# Tuning a nanobody against ribosome-binding factor A

The target is ribosome-binding factor A from Spirochaetales, a bacterial protein that helps the small ribosomal subunit mature. The site spans helices near both ends of the chain, along with neighboring strands and loops, and mixes hydrophobic and charged side chains.

Target sequence: MSEYSGKRLENRILETISTMIVNGMIKNPNLSRFTSITEVDLSSDNANATVYVSCADERGLDKTVRALNSASGFIQTHIAKVLKTRNTPKLLFKADNSFIEGERLNNIIDEAMGRK

The binder is a 124-residue nanobody (VHH), with this starting sequence: QVQLVESGGGLVQAGDSLRVSCAGSGFTFSIYGMGWFRQAPGKEREFVASIDSSRRISYADSVRGRFTISRDNAESMMYLQMNSLKPEDTAVYYCAAYRLRRGGGTVTLSEIYWGQGTQVTVSS

Modelled complex:
Amino acid sequence: MSEYSGKRLENRILETISTMIVNGMIKNPNLSRFTSITEVDLSSDNANATVYVSCADERGLDKTVRALNSASGFIQTHIAKVLKTRNTPKLLFKADNSFIEGERLNNIIDEAMGRK
Amino acid sequence: QVQLVESGGGLVQAGDSLRVSCAGSGFTFSIYGMGWFRQAPGKEREFVASIDSSRRISYADSVRGRFTISRDNAESMMYLQMNSLKPEDTAVYYCAAYRLRRGGGTVTLSEIYWGQGTQVTVSS
Repeated sequence: MSEYSGKRLENRILETISTMIVNGMIKNPNLSRFTSITEVDLSSDNANATVYVSCADERGLDKTVRALNSASGFIQTHIAKVLKTRNTPKLLFKADNSFIEGERLNNIIDEAMGRK
Repeated sequence: QVQLVESGGGLVQAGDSLRVSCAGSGFTFSIYGMGWFRQAPGKEREFVASIDSSRRISYADSVRGRFTISRDNAESMMYLQMNSLKPEDTAVYYCAAYRLRRGGGTVTLSEIYWGQGTQVTVSS
């Protein structure tokens, strides 16, 4: 059994990367200060993680994604140290092109709670 | 242990303003989307406003232009400023903290936590 379940590991990775961004640990001038990590999606074998990124300034989103991908090895190494994982997933950062608004959010909640 | 605690509800007159707050603890506040929902007696829960982890905001049509949602990640707080209140705004207001999953092509709910609610009553 792995040290973390897949879902728990996704959340811990997301929190770790988010903390690195807030604390200024990723030194790249193209990394927007308004960068947020919205989702981590682990492959079934935990070998790869797709990390979805949003930015309050949409014009900076592509540059931020490229900056994070150029730092992916450094980020992976830091995750391994903090979470003490045996096999830390390789990271691929992608733009989060979705926004869930209004009644869509309410409907998604209803579906999950079994009201639909 | 995750907790969401609403405060700031009360009795006001139509046309008044009121600010309700939601304090989060026991989780990393900044990575959650946050929302306000309300429920009046005998009615279904209604979406009011949301602000995601990237501070993208949405409002229900019935409150747009009157209500303002905001969040303070450093203090783990979310707010709803309610202006020009109407009797039809009377409800129990709930905060929620949620996470969505987008992998696999369909957006689903990964996590949700609810507060206990705060009563807002608007008299004529």

Every structure and outcome here is computed, and none has been measured. Residues are numbered sequentially along each chain, without an antibody numbering scheme. Each candidate is compared with the parent sequence, the best design up to that point, and all mutations are in the binder.

## Candidate 1

With Arg56→Leu/Arg101→Tyr/Arg102→Tyr, the binder is predicted to hold the target more loosely. In the parent, Arg56 of CDR2 and Arg102 of CDR3 form salt bridges with target Asp96, while Arg101 pairs with target Glu10. Neutral replacements cannot keep these charge pairs, which may explain the loss, although the candidate has no reliable pose to inspect.

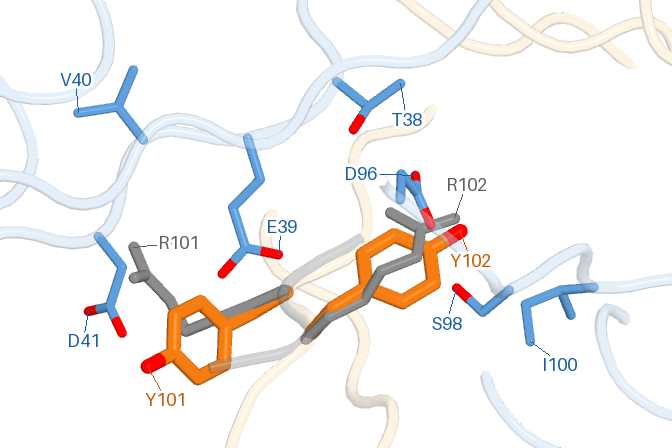
Arg101→Tyr and Arg102→Tyr are overlaid on the parent's pose near target Glu39, Asp96 and Ser98, with old side chains gray, new ones orange and target residues blue. In every panel, a dashed line is a polar contact in that particular model; only those that persist from model to model count as bonds in the text.

## Candidate 2

The predicted effect of Ile57→Leu/Gly103→Ile/Ser110→Val is a reduction in binding. Ile57 in CDR2 only grazes target Phe99, while Gly103 and Ser110 in CDR3 make backbone hydrogen bonds with target Glu39 and Lys7, respectively. Branched side chains might restrict that loop, but the new pose is too uncertain to tell.

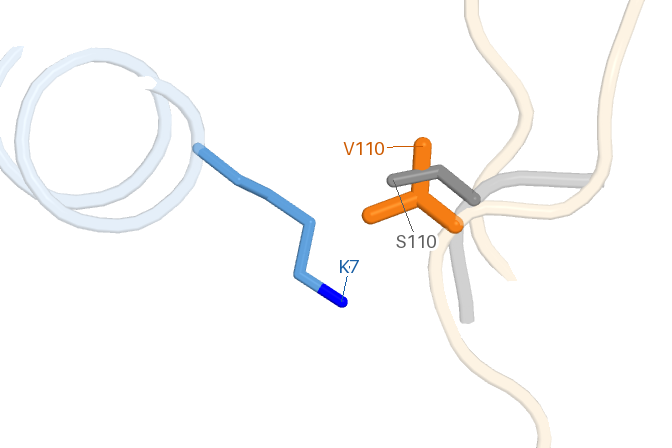
Ser110→Val is shown beside target Lys7.

## Candidate 3

Tyr98→Val/Arg99→Trp/Arg101→His appears unfavorable to binding in the model. In the parent's CDR3, Tyr98 rests against target Leu105, Arg99 skims the surface around target Asn11, and Arg101 bridges to target Glu10. Lost packing, added bulk and lost charge are all possible causes, and no dependable pose emerges.

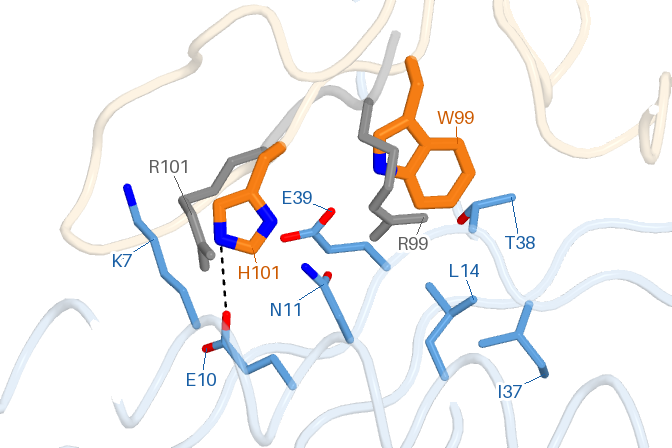
Arg99→Trp and Arg101→His are shown near target Glu10, Asn11, Leu14 and Glu39.

## Candidate 4

With Ile31→Arg/Ser58→Arg/Glu111→Thr, predicted binding goes down. Ile31 in CDR1 lies against target Leu14 and Glu15, Ser58 in CDR2 hydrogen-bonds to the backbone of target Gly102, and Glu111 in CDR3 just brushes target Asn11. Long, charged arginines may fit poorly in place of the first two, though the model cannot position this candidate with confidence.

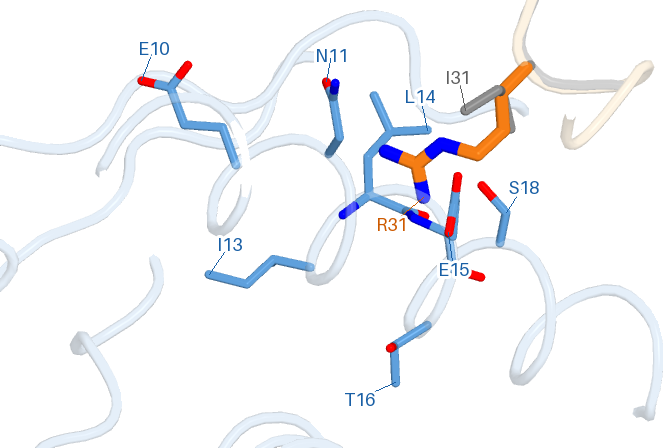
Ile31→Arg is overlaid on the parent's pose near target Asn11, Leu14 and Glu15.

## Candidate 5

Bearing Ser54→Leu/Arg101→Asn/Leu109→Ile, the binder is expected to bind less strongly. Leucine cannot reproduce the side-chain hydrogen bond from binder Ser54 in CDR2 to target Ser54, and asparagine cannot form a salt bridge with target Glu10. The third mutation reshapes a CDR3 contact with target Ile109 and Ala112. The resulting pose is unreliable, and the cause stays open.

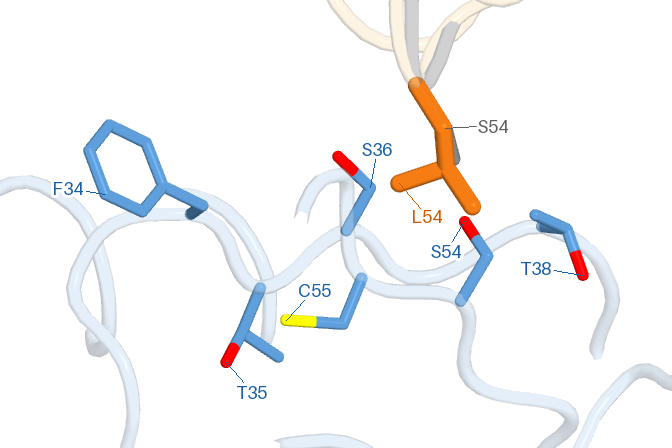
Ser54→Leu is overlaid on the parent's pose near target Ser36, Ser54 and Cys55.

## Candidate 6

For Ile31→Lys/Ser54→Thr/Val107→Ile, the computed verdict is an impaired binder. Threonine keeps a hydroxyl at 54, and isoleucine keeps hydrocarbon where Val107 of CDR3 meets target Ile100 and Ile108. Lysine is the largest chemical change, bringing charge next to target Leu14, but it is not tested alone and the pose is again uncertain. The starting design remains the parent sequence.

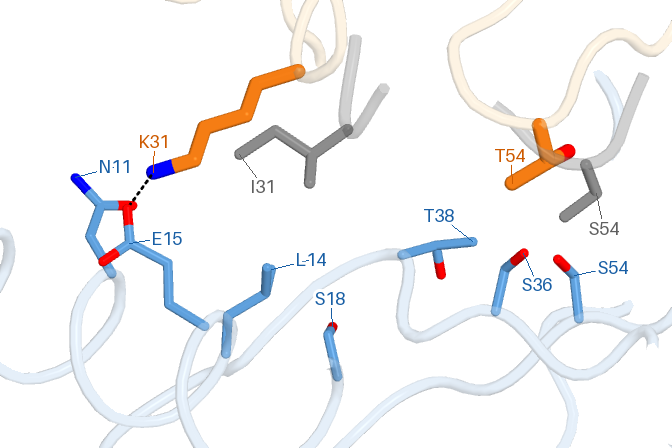
Ile31→Lys and Ser54→Thr are shown with target Leu14, Glu15, Ser36 and Ser54.

## Candidate 7

Once Ser30→Ile is introduced, the binder is predicted to hold the target more tightly. Serine at this CDR1 position has no lasting contact, whereas isoleucine reaches Ser18 and Val22 on the target's first helix. The gain probably comes from covering helix surface that the small polar residue leaves unused. Ile30 joins the parent sequence.

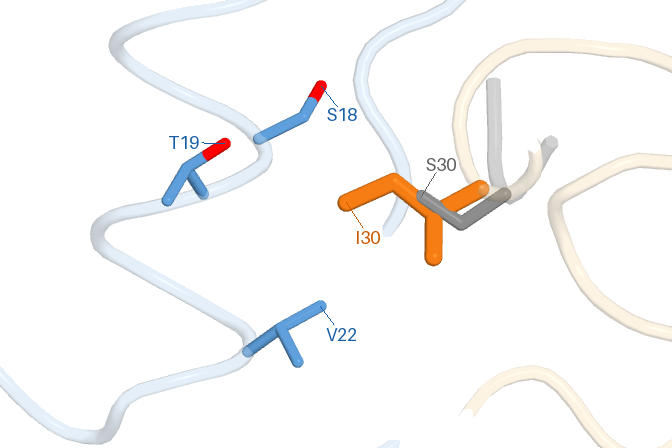
Ser30→Ile is shown with target Ser18, Thr19 and Val22.

## Candidate 8

Judged against the new parent, the predicted effect of Asp52→Ile/Ser53→Ala/Val107→Lys is an improvement. Lys107 gives up valine's contact with target Ile108, but stays against target Ile100, reaches target Ser98 and forms a salt bridge with target Asp96. Lysine plausibly suits this spot because it offers both a hydrocarbon stem and a charged tip.

In CDR2, Ala53 loses serine's hydrogen bond to target Ser36, while position 52, previously just touching target Phe99, now bonds to that serine through the backbone. Binder Ile30 shifts from target Val22 toward Glu15, and binder Ser54 loses its hydrogen bond. Credit cannot be divided among the three mutations, and all are carried forward.

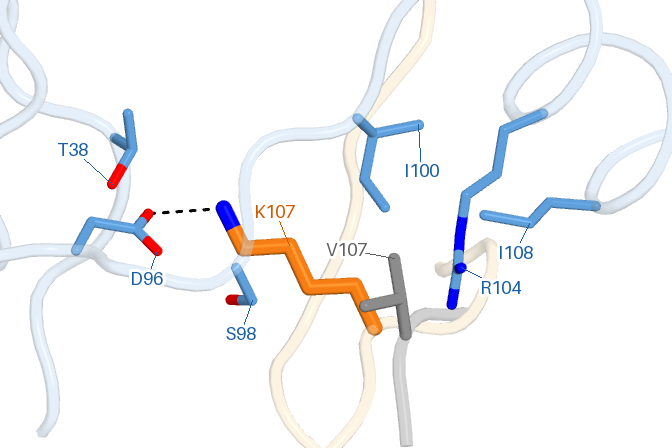
Val107→Lys is shown with target Asp96, Ser98, Ile100 and Ile108.

## Candidate 9

Placed in this parent, Arg56→Lys/Ser58→His/Ile112→Val appears highly unfavorable to predicted binding. Arg56 by now hydrogen-bonds to target Ser54 and the Cys55 backbone and lies against target Ala56 and Phe99. Lysine trades all of that for a salt bridge with target Glu58. His58 settles against target Glu101, but the shorter Val112 in CDR3 loses hold of target Ile109. The new contacts apparently fail to make up for the old.

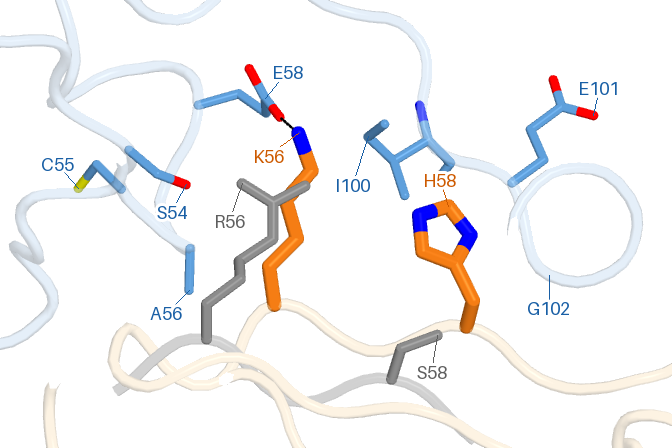
Arg56→Lys and Ser58→His are shown with target Ser54, Cys55, Glu58 and Glu101.

## Candidate 10

With Arg101→Lys/Gly103→Arg/Ser110→Arg, predicted binding goes up. In the current parent, Arg101 sits near the like charge of target Lys7, whereas Lys101 forms a salt bridge with target Glu39. Position 103 has no persistent contact before or after, and Arg110 gains only glancing ones with target Lys7, Glu10 and Asn11. Exchanging repulsion for attraction is a plausible explanation, though Lys101 is not tested alone. All three CDR3 mutations enter the parent sequence.

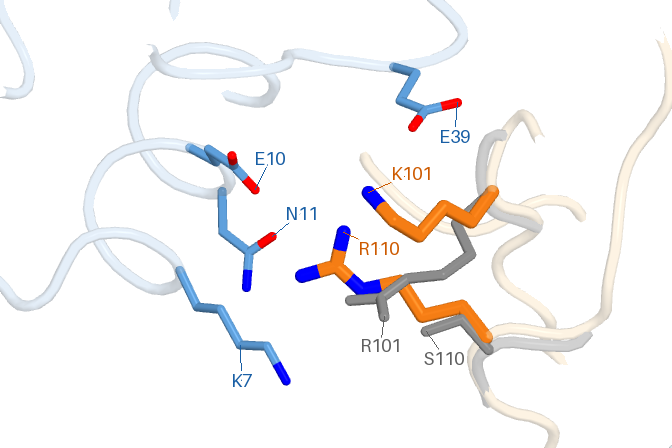
Arg101→Lys and Ser110→Arg are shown with target Lys7, Glu10, Asn11 and Glu39.

## Candidate 11

Bearing Tyr98→Leu, the binder is expected to bind far less strongly. The tyrosine lies against Leu105 on the target's C-terminal helix, and with leucine the model finds no trustworthy pose. Hydrophobicity alone seems insufficient here. The broad aromatic ring may be needed to cover the helix or to support CDR3.

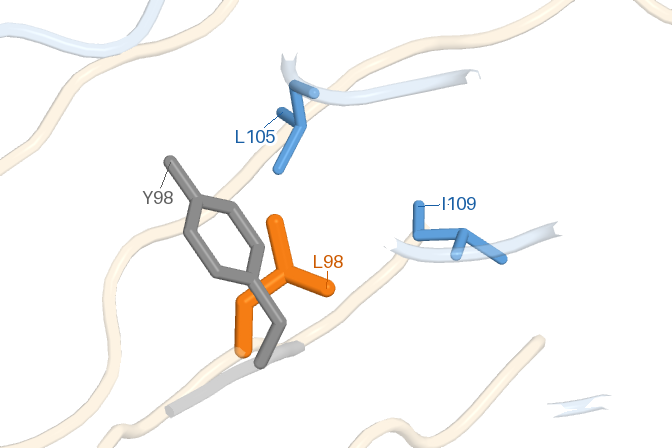
Tyr98→Leu is overlaid on the parent's pose beside target Leu105 and Ile109.

## Candidate 12

For Ile30→His, the model's verdict is a weaker binder. Histidine keeps the contact with target Ser18 but loses target Glu15. Binder Ser54 gains hydrogen bonds, while Ile31 leaves target Asn11 and Arg55 in CDR2 loses its bonds to the backbone of target Ile21 and Arg33. Isoleucine's branched, nonpolar shape seems to fit this helix better than either histidine or serine.

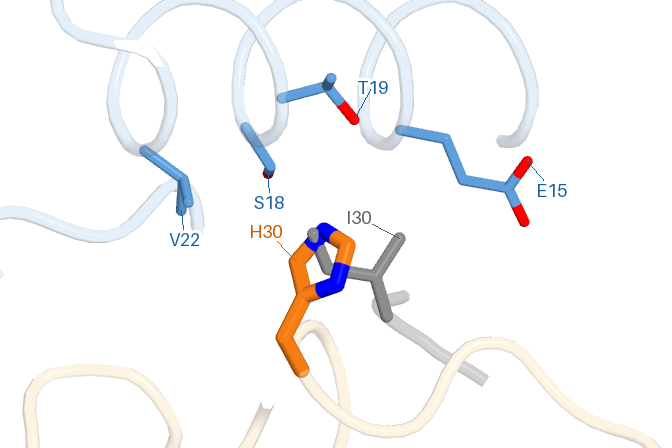
Ile30→His is shown with target Glu15, Ser18, Thr19 and Val22.

## Candidate 13

With Ser58→Thr/Arg102→His/Arg110→Leu, the binder is predicted to grip the target more loosely. Thr58 makes fuller contact with target Glu101 than serine does. His102 keeps arginine's contacts with target Glu39 and Tyr52 and adds hydrogen bonds to target Glu39 and Ser98, while Leu110 loses only light contacts. These changes do not explain the decline, though removing positive charge near acidic target residues may contribute.

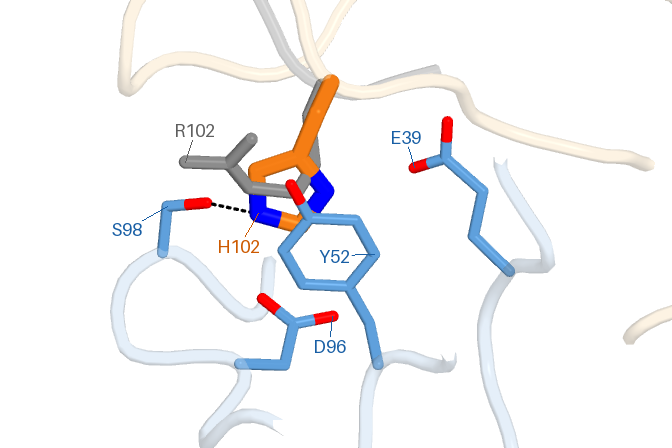
Arg102→His is shown with target Glu39, Tyr52, Asp96 and Ser98.

## Candidate 14

The computed effect of Arg56→Lys/Leu100→Val/Leu109→Ile is a large reduction in binding. Lys56 again pairs with target Glu58 and loses the hydrogen bonds to target Ser54 and Cys55. In CDR3, Val100 is left with marginal contacts where leucine nestles against target Ile100 and Leu105. Ile109 keeps target Ala112 and adds target Ile108 and Ile109. Both candidates with Lys56 fare much worse, which suggests that arginine's forked tip matters, although each carries other mutations.

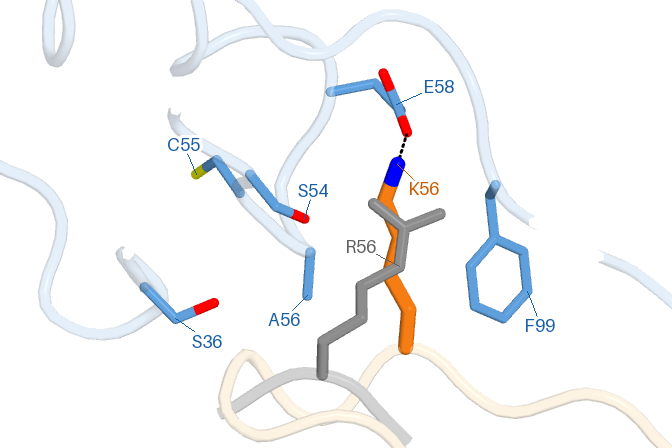
Arg56→Lys is shown with target Ser54, Cys55, Ala56, Glu58 and Phe99.

## Candidate 15

Ala53→Ser/Tyr98→Ile/Arg99→Ser appears strongly unfavorable to binding in the model. It restores serine at a position only lightly touching target Val22 and Ser36, removes the ring beside target Leu105, and shortens Arg99, which now hydrogen-bonds to target Asn11. No reliable pose results. Given the outcome with Leu98, losing the tyrosine could be enough to explain this.

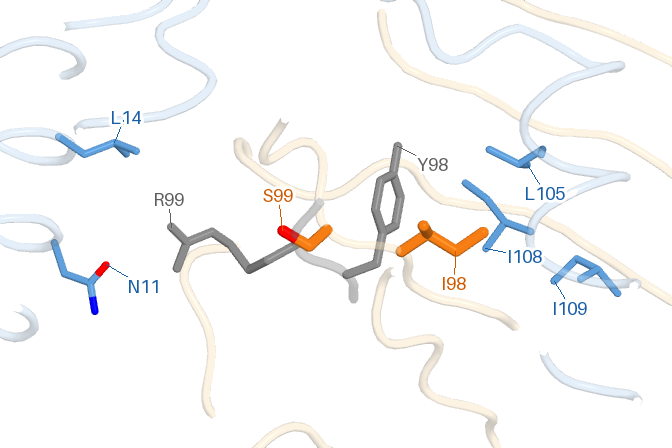
Tyr98→Ile and Arg99→Ser are shown with target Asn11, Leu14, Leu105 and Ile109.

## Candidate 16

With Ile112→Ser, predicted binding falls sharply. Isoleucine makes a hydrophobic contact with target Ile109 that the small, polar serine does not sustain. Binder Arg55 also loses its contacts with target Ile21 and Arg33, hinting at a wider shift. Valine likewise loses target Ile109 in candidate 9, so this position seems to need reach as well as nonpolar character.

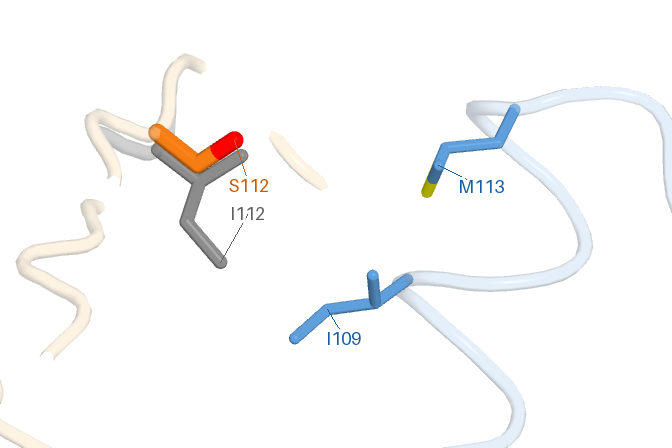
Ile112→Ser is shown with target Ile109 and Met113.

## Candidate 17

Bearing Arg55→Ser/Arg99→Lys/Leu100→Ile, the binder is expected to bind much less strongly. Arg55 hydrogen-bonds to the backbone of target Ile21, Val22 and Arg33, whereas the shorter serine bonds to target Phe34 and Ser36 instead. Lys99 preserves the bond to target Asn11. Binder Ile100 still meets target Ile100 but loses target Leu105. The losses at 55 and 100 may outweigh new salt bridges from binder Lys101 and Arg102.

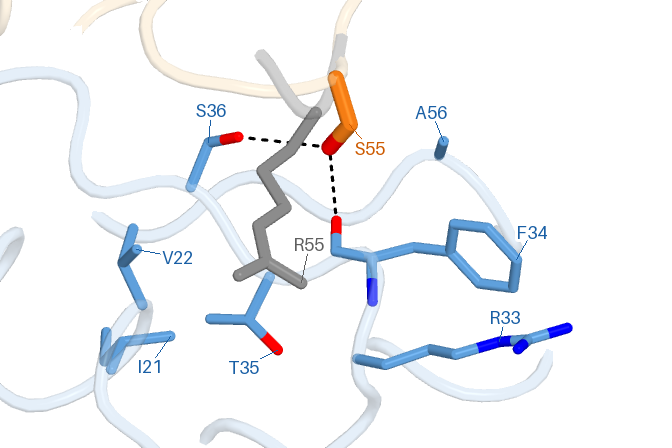
Arg55→Ser is shown with target Ile21, Val22, Arg33, Phe34 and Ser36.

## Candidate 18

For Arg102→Phe, the computed verdict is a severely impaired binder. The backbone hydrogen bond to target Glu39 survives, but the side-chain packing against target Glu39 and Tyr52 disappears, and binder Ile30, Ile31 and Arg55 each lose a contact. A flexible, positive side chain probably suits this acidic neighborhood better than a neutral ring, consistent with the poorer candidates carrying tyrosine or histidine here.

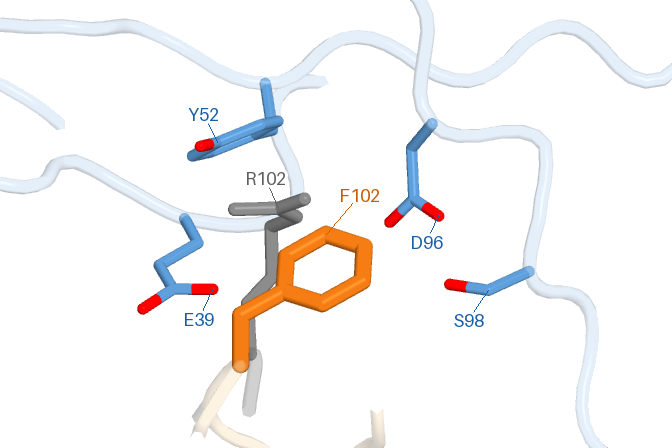
Arg102→Phe is shown with target Glu39, Tyr52, Asp96 and Ser98.

## The final design

The best design overall is candidate 10, which carries Ser30→Ile/Asp52→Ile/Ser53→Ala/Arg101→Lys/Gly103→Arg/Val107→Lys/Ser110→Arg. It is predicted to bind far better than the starting design, and its interface is modelled with confidence.

Final sequence: QVQLVESGGGLVQAGDSLRVSCAGSGFTFIIYGMGWFRQAPGKEREFVASIIASRRISYADSVRGRFTISRDNAESMMYLQMNSLKPEDTAVYYCAAYRLKRRGGTKTLREIYWGQGTQVTVSS

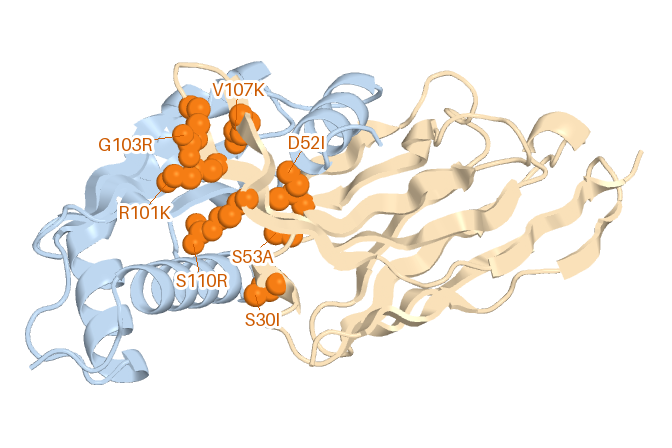
The whole final complex is shown with the target pale blue, the binder pale orange and side chains that differ from the start as orange spheres.

## What this target wants from a binder

The predictions favor well-fitted hydrophobic side chains on the target's helices. Single mutations support isoleucine at binder position 30, against target Glu15 and Ser18; tyrosine at 98, against target Leu105; and isoleucine at 112, against target Ile109. Binder Ile31 and Leu100 extend this packing, though they are only tested in combinations. Framework Phe37, Phe47 and Trp114 also cover the C-terminal helix and Arg45 pairs with target Asp110, but none of these is varied.

Along the strands and loops, the predictions favor long, positive side chains. Binder Arg102, beside target Glu39 and Tyr52, has the most direct support. Grouped mutations point to Lys101 for target Glu39, Lys107 for target Asp96, and arginines at 55 and 56 for hydrogen bonds to the target backbone.

The changes to avoid, on this computed evidence, are replacing the ring at 98 with an aliphatic group, shortening 112, putting a small or polar residue at 30 and placing a neutral ring at 102. Even conservative swaps such as Arg56→Lys deserve caution, since a new salt bridge may not repay the contacts it displaces.